# Designing a minibinder against an Alba-like protein from Picocystis salinarum

The target was the DNA/RNA-binding protein Alba-like domain-containing protein from Picocystis salinarum.

Target sequence: MALANDEAAKAGSNRIQVSNTKKPLFFYVNLSKKFLQAHDEVELSALGMAISSVVTVAEILKNQGYAVEKKIETSTVEVDGEMKNKPKQKAKLVIILGKSDKFDELMAAKDEETTK

Starting binder sequence: SSEEEQDMLRELLRIVVRFLQAAQNGDLKGMKKLIRKVTRIYRRAIKRGFSKDFLILVEEFLEEMEETLKAMQ

Predicted structure:
């Protein structure tokens, strides 16, 4: 299933790249559930200020019981800086989540409530 | 990154989540306490020689946390 949303999704991808968009956190939470259902794993990544959003999305999914943490990695990427000849470094966070044991049960209950 | 660094990363992430909850609740004292915890993590990471990637991450979290607190005061 391909999700037609902003720059975070591509056809056949399990990767969600959270950028400096104005989308609410529940958007990314729901997208992550769809990717877990389709791919068994979801990769959440972000740079700089968006990192706290990725952390929060991952914690929501774990606390609601949908996901378990598979991997967390930090890295640094170079971006264009204001100082010429001195690229600016930004923190990057990647979190890989997998389905929990309760995932299918929770998704089935949610589907029953989609009509209200 | 090392196993010790990974454990500290998970602790850092839990603190960030608690900070966001404190901010939602208007709990300024809780927010200040959590910033101090992240500051201690930063100092320990320097002493233990944690990766540059980890240090930059903590610095960016501290900056964001301080700006959030400032905006609420």
């Amino acid at each position: 299933m391909a999700l037609a949303n902003d720059e975070a999704a591509k056809a056949g991808s399990n990767r969600i790249q959270v950028s400096n968009t104005k989308k609410p956190l529940f958007f990314y939470v729901n997208l992550s559930k769809k990717f877990l259902q389709a791919h068994d794993e979801v990769e959440l990544s972000a740079l700089g200020m968006a990192i706290s959003s990725v952390v929060t999305v991952a914690e929501i999914l774990k606390n609601q019981g949908y996901a378990v943490e598979k991997k967390i990695e930090t890295s640094t990427v170079e971006v264009d800086g204001e100082m010429k000849n001195k690229p600016k470094q930004k923190a990057k966070l990647v979190i890989i989540l997998g389905k929990s044991d309760k995932f299918d049960e929770l998704m089935a209950a949610k589907d029953e409530e989609t009509t209200k | 990154s090392s196993e010790e660094e990974q454990d500290m990363l998970r602790e850092l992430l839990r603190i960030v989540v608690r900070f966001l909850q404190a901010a939602q609740n208007g709990d300024l004292k809780g927010m200040k306490k959590l910033i101090r915890k992240v500051t201690r993590i930063y100092r320990r990471a320097i002493k233990r020689g944690f990766s540059k990637d980890f240090l930059i991450l903590v610095e960016e979290f501290l900056e964001e946390m301080e700006e959030t607190l400032k905006a609420m005061q």

All structures and binding outcomes here were predicted by a model, not measured.

(1) The first candidate put phenylalanine in place of Leu9, which sat in the binder's first helix against the target's Ile72 and Thr74. Predicted affinity declined steeply from the starting design, which stayed the running best. The model could not place the binder reliably, so it is only a guess that the ring was too bulky to lie against this target strand.

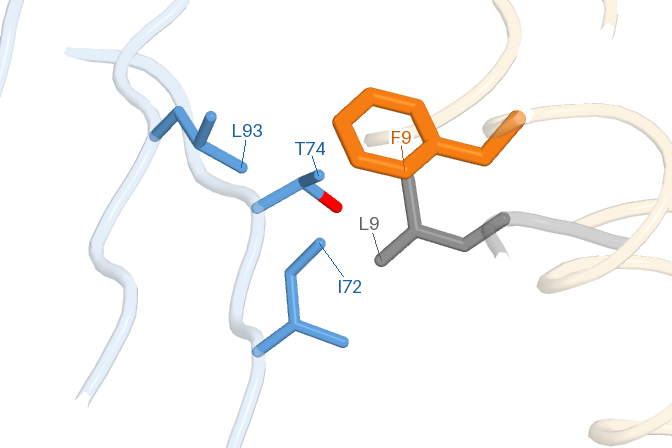
Phenylalanine (orange) in place of the binder's Leu9 (gray), with the target's Ile72, Thr74 and Leu93 in blue. Here and below, any dashes link polar atoms that lie close in one sampled model; a bond that most other predictions lack is treated as absent in the text.

(2) Next came methionine in place of Leu13 and, in the binder's third helix, glutamine in place of Leu57. Leu13 had touched the target's Val55, Ile72 and Leu93, and Leu57 its Ala91. Together, the swaps appeared to disfavor predicted binding and were dropped. No dependable binding arrangement emerged. Both swaps altered hydrophobic contacts, and either could have been responsible.

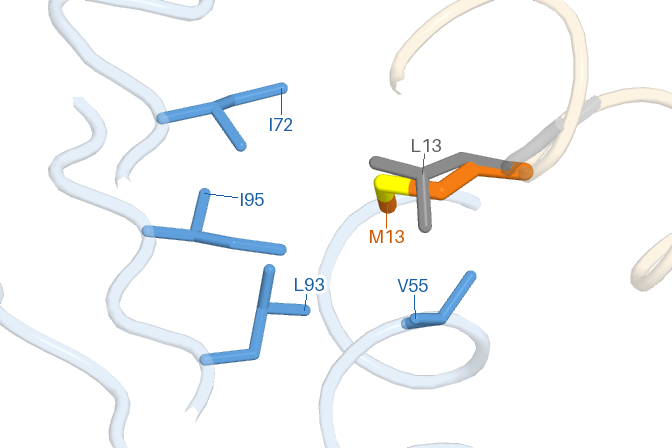
Methionine in place of Leu13, overlaid on the earlier design's pose, with the target's Val55, Ile72, Leu93 and Ile95.

(3) This candidate had alanine in place of that same Leu13 and valine in place of Leu20, a first-helix residue that grazed the target's Ser52. Per the model, binding moved downward, and neither swap was kept. Ala13 only brushed the target's Val55 and Glu59, and Val20 its Thr56, although the binder's Val16 gained contact with Ser52. Alanine was probably too short for the hydrophobic patch, but its effect was not isolated.

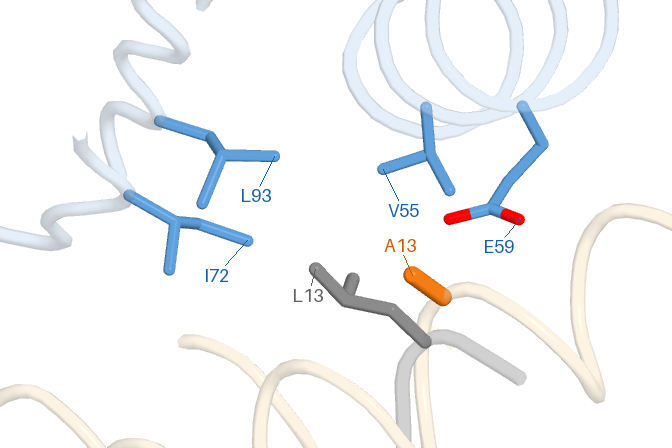
Alanine in place of Leu13, with the target's Val55, Glu59, Ile72 and Leu93.

(4) Glutamine went in place of Glu64, a third-helix residue that just reached the target's Met49. Predicted affinity improved, making this the running best. Gln64 now rested properly against Met49. A neutral amide may be easier than a charged carboxylate to settle beside that greasy side chain.

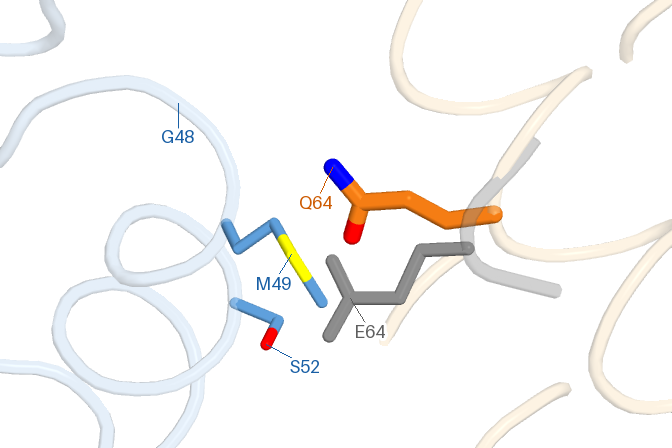
Glutamine in place of Glu64, with the target's Gly48, Met49 and Ser52.

(5) Methionine in place of Gln6 was paired with glutamate in place of Gln64. Gln6, in the first helix, had hydrogen-bonded to the backbone of the target's Ile72, while Gln64 lay against its Met49. The pair appeared to strongly disfavor modelled binding and was discarded. Glu64 still met Met49, and both it and the binder's Leu20 engaged the target's Ser52, but Met6 only skimmed Ile72. The fall exceeded the previous gain, suggesting that losing the backbone hydrogen bond added to the cost of restoring glutamate.

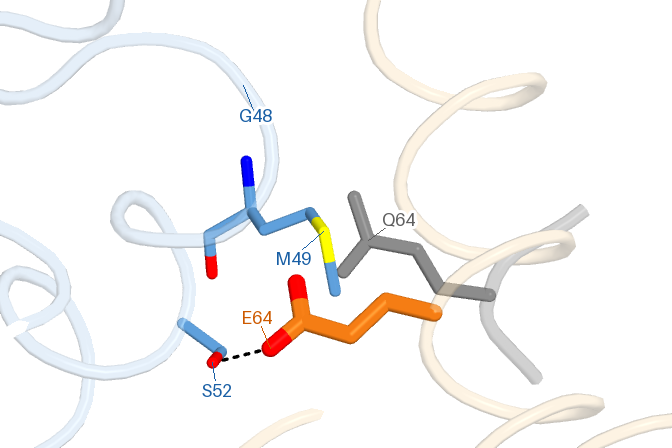
Glutamate in place of Gln64, with the target's Gly48, Met49 and Ser52.

(6) The next swap was glutamine in place of Arg18, a first-helix residue with no lasting contact with the target. Computed binding moved neither clearly up nor down, and the running best kept arginine. Gln18 found no regular partner either, which probably explains why the swap mattered little.

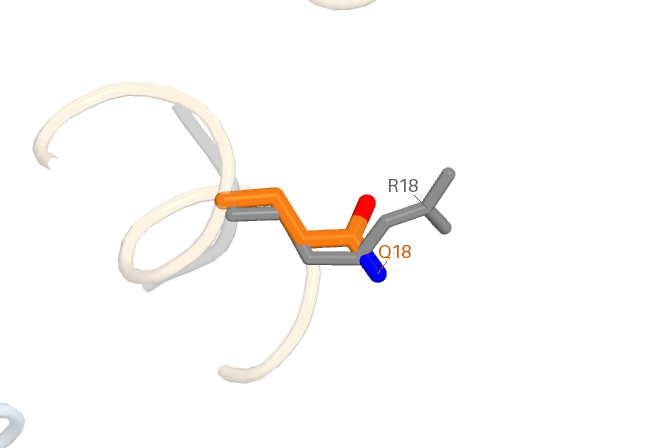
Glutamine in place of Arg18, with no target residue near enough to draw.

(7) Tyrosine was tried in place of Leu57, which in the running best lay against the target's Ile51 and Ala91. Predicted affinity declined, so leucine stayed. Tyr57 touched the target's Thr74, Ser75 and Ala91 and hydrogen-bonded to its Lys92 backbone, but the binder shifted. New contacts included a salt bridge from the binder's Arg14 to the target's Glu59, while Gln6 and Leu13 both lost hold of the target's Ile72. Making room for the ring seems to have cost more than the new contacts repaid.

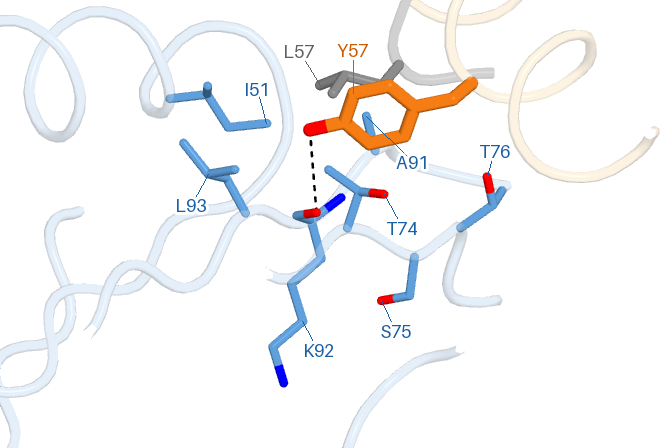
Tyrosine in place of Leu57, with target residues including Ile51, Thr74, Ser75, Ala91 and Lys92.

(8) Asparagine in place of Leu13 came with glutamine in place of Leu57. Between them, these leucines had covered the target's Ile51, Val55, Ile72, Ala91 and Leu93. Taken together, the swaps appeared to heavily disfavor predicted binding and were set aside. The model settled on no convincing complex. Two polar amides would likely give up hydrogen bonds to water and get little back from this nonpolar surface.

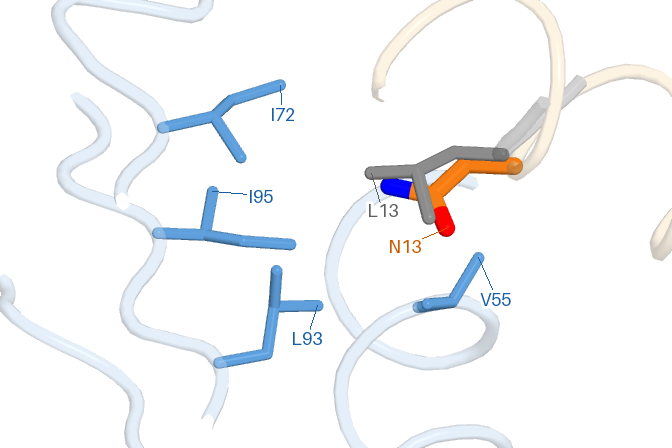
Asparagine in place of Leu13, overlaid on the earlier design's pose, with the target's Val55, Ile72, Leu93 and Ile95.

(9) Asparagine went in place of Leu20, which lightly touched the target's Ser52 and Thr56. Per the model, binding stayed about level, and the swap was not adopted. Asn20 made the same glancing contacts. With so little of the side chain against the target, its polarity probably made little difference.

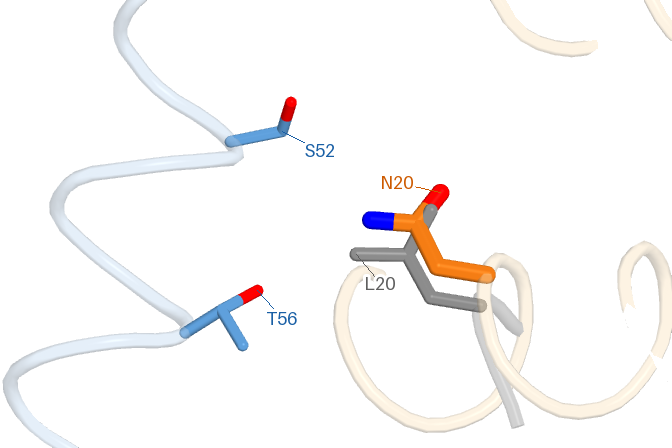
Asparagine in place of Leu20, with the target's Ser52 and Thr56.

(10) This candidate carried only glutamate in place of Leu13, the binder's contact with the target's Val55, Ile72 and Leu93. Expected affinity fell below the running best, which was retained. Glu13 still touched Val55 and Ile72 and formed a salt bridge with the target's Lys62, but it sat near the target's Glu59 and Glu69. Among other rearrangements, the binder's Glu60 lost its hydrogen bond to the target's Ala91 backbone. Like-charge repulsion and the cost of a charge on a hydrophobic patch plausibly outweighed the salt bridge.

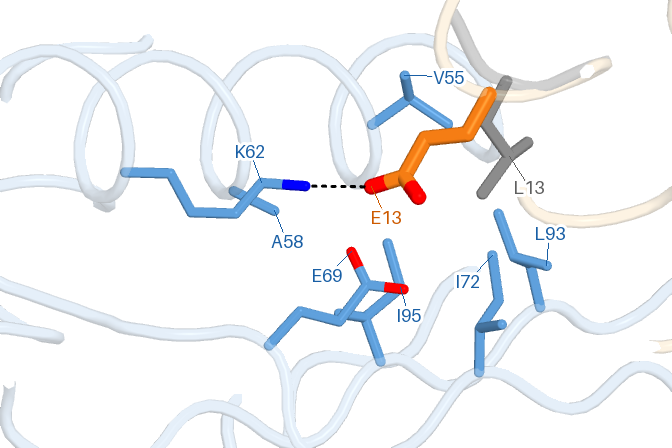
Glutamate in place of Leu13, with target residues including Val55, Lys62, Glu69 and Ile72.

(11) Proline was put in place of Leu57, opposite the target's Ile51 and Ala91. Taken on its own, the swap appeared to sharply disfavor computed binding and was dropped. The binder's placement became too uncertain to read contacts from. Proline lacks the backbone hydrogen that a helix relies on, so it probably distorted the third helix.

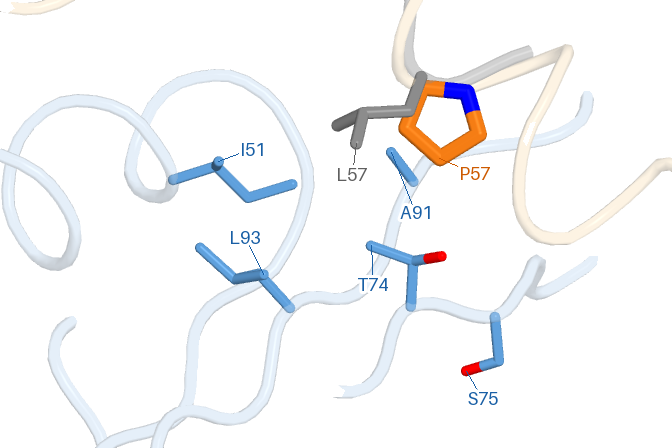
Proline in place of Leu57, with the target's Ile51, Thr74, Ser75, Ala91 and Leu93.

(12) Next was tyrosine in place of Asp53. This third-helix aspartate had leaned on the target's Thr74 and Ser75 and hydrogen-bonded to both the backbone and side chain of its Thr76. Modelled binding moved far downward, and aspartate stayed. Tyr53 touched all three residues but made neither hydrogen bond. This stretch of strand seems to need a short, well-placed acceptor more than extra surface.

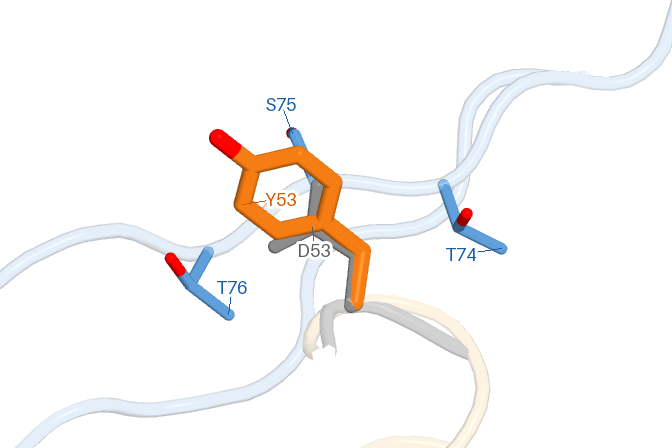
Tyrosine in place of Asp53, with the target's Thr74, Ser75 and Thr76.

(13) Alanine went in place of Val17, a first-helix residue resting on the target's Glu59. Predicted affinity improved greatly, and this became the running best. Ala17 still touched Glu59, while the binder's Arg10, Leu13 and Val16 gained contacts with the target's Ile72, Ile95 and Val55, respectively. A few others lapsed, including Leu13's with Val55. The smaller side chain may have let the helix seat more comfortably, though the contacts alone do not explain so large a gain.

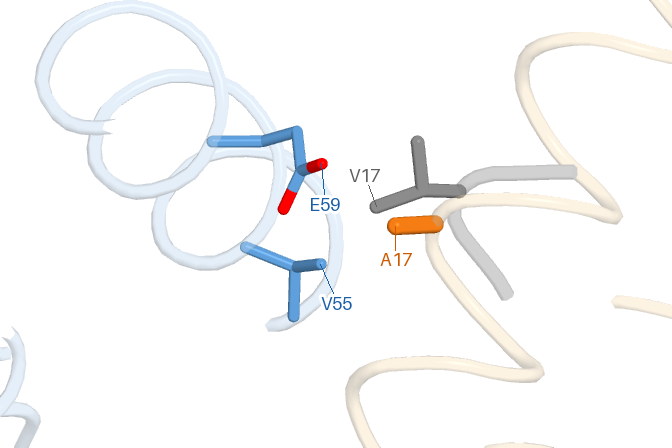
Alanine in place of Val17, with the target's Val55 and Glu59.

(14) Valine in place of Leu13 was combined with phenylalanine in place of Leu20. By now, Leu13 lay against the target's Ile72, Leu93 and Ile95, and Leu20 against its Ser52. The pair appeared to favor predicted binding, and both swaps entered the running best. Val13 touched the target's Val55 and Ile72, and Phe20 stayed on Ser52. Valine may have offered a more compact hydrophobic fit while the ring covered the interface's edge, but neither swap was tested alone.

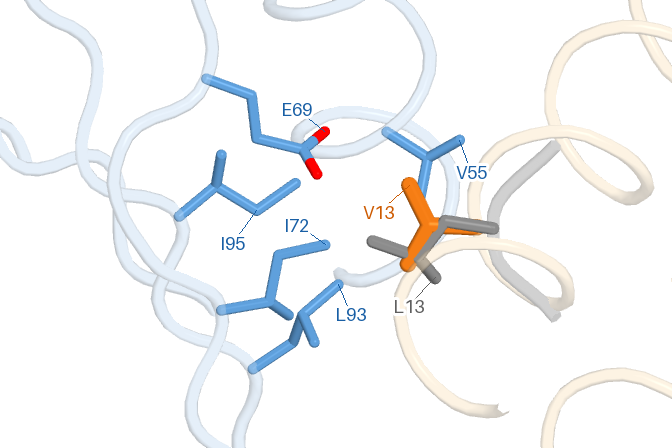
Valine in place of Leu13, with target residues including Val55, Ile72, Leu93 and Ile95.

(15) Phenylalanine was tried in place of Leu57, now nestled among the target's Thr74, Ala91 and Leu93. Per the model, binding moved steeply downward, leaving the running best unchanged. Phe57 kept those partners and added the target's Ile51, and the first helix gained some contacts. However, the binder's Glu60 came away from the target's Gly48 and Ile51, and the binder's Phe61 from the target's Val55. The ring likely displaced its own neighbors.

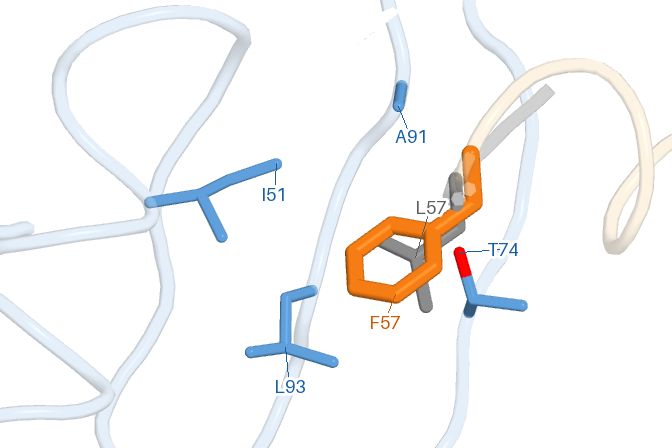
Phenylalanine in place of Leu57, with the target's Ile51, Thr74, Ala91 and Leu93.

(16) Leucine went in place of Ala17, which touched the target's Glu59. Predicted affinity dropped far below the running best, so alanine remained. Leu17 reached the target's Val55 as well as Glu59, while the binder's Val16 lost Val55. As with valine earlier, extra bulk here appeared to hold Val16 off the target's helix.

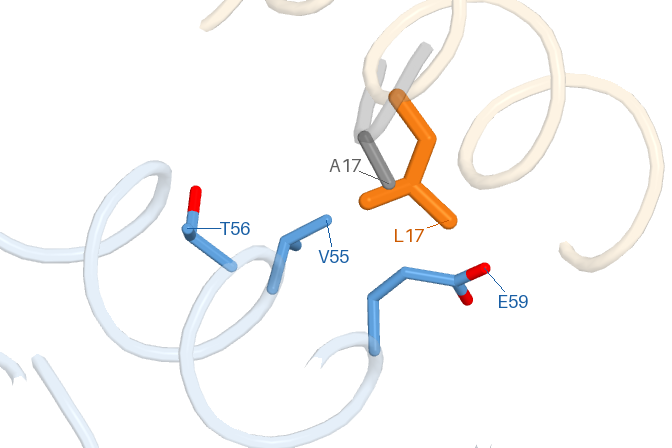
Leucine in place of Ala17, with the target's Val55, Thr56 and Glu59.

The best design overall was candidate 14, with valine in place of Leu13, alanine in place of Val17, phenylalanine in place of Leu20 and glutamine in place of Glu64. Its predicted binding was far better than the starting design's, and its interface was modelled with confidence.

Final binder sequence: SSEEEQDMLRELVRIVARFFQAAQNGDLKGMKKLIRKVTRIYRRAIKRGFSKDFLILVEEFLEQMEETLKAMQ

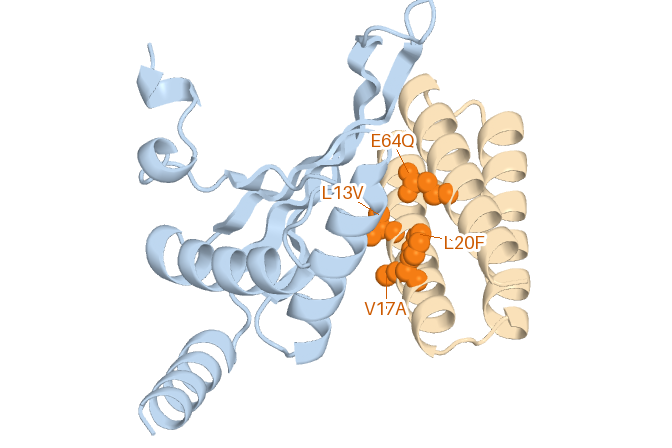
The final complex, with the target in pale blue, the binder in pale orange and the side chains that differ from the start as orange spheres.

Against this target, the predictions favor a binder whose first and third helices lay modestly sized hydrophobic side chains on the target's Val55, Ile72, Ala91 and Leu93. That means leucine at binder positions 9 and 57, a branched nonpolar residue such as valine at 13, and a small one such as alanine at 17. The binder's Val16, Ile56 and Phe61 rounded out the nonpolar surface, though they were never varied. Position 20 was more forgiving, with phenylalanine favored in combination with Val13.

Around that core, the predictions favor polar side chains that reach the target's backbone: Gln6 to the target's Ile72, Asp53 to its Thr76, and a neutral Gln64 to its Gly48, beside Met49 and Ser52. They argue against aromatic rings at binder positions 9, 53 and 57, proline at 57, negative charge at 13, polar amides at 13 and 57 together, and bulk at 17.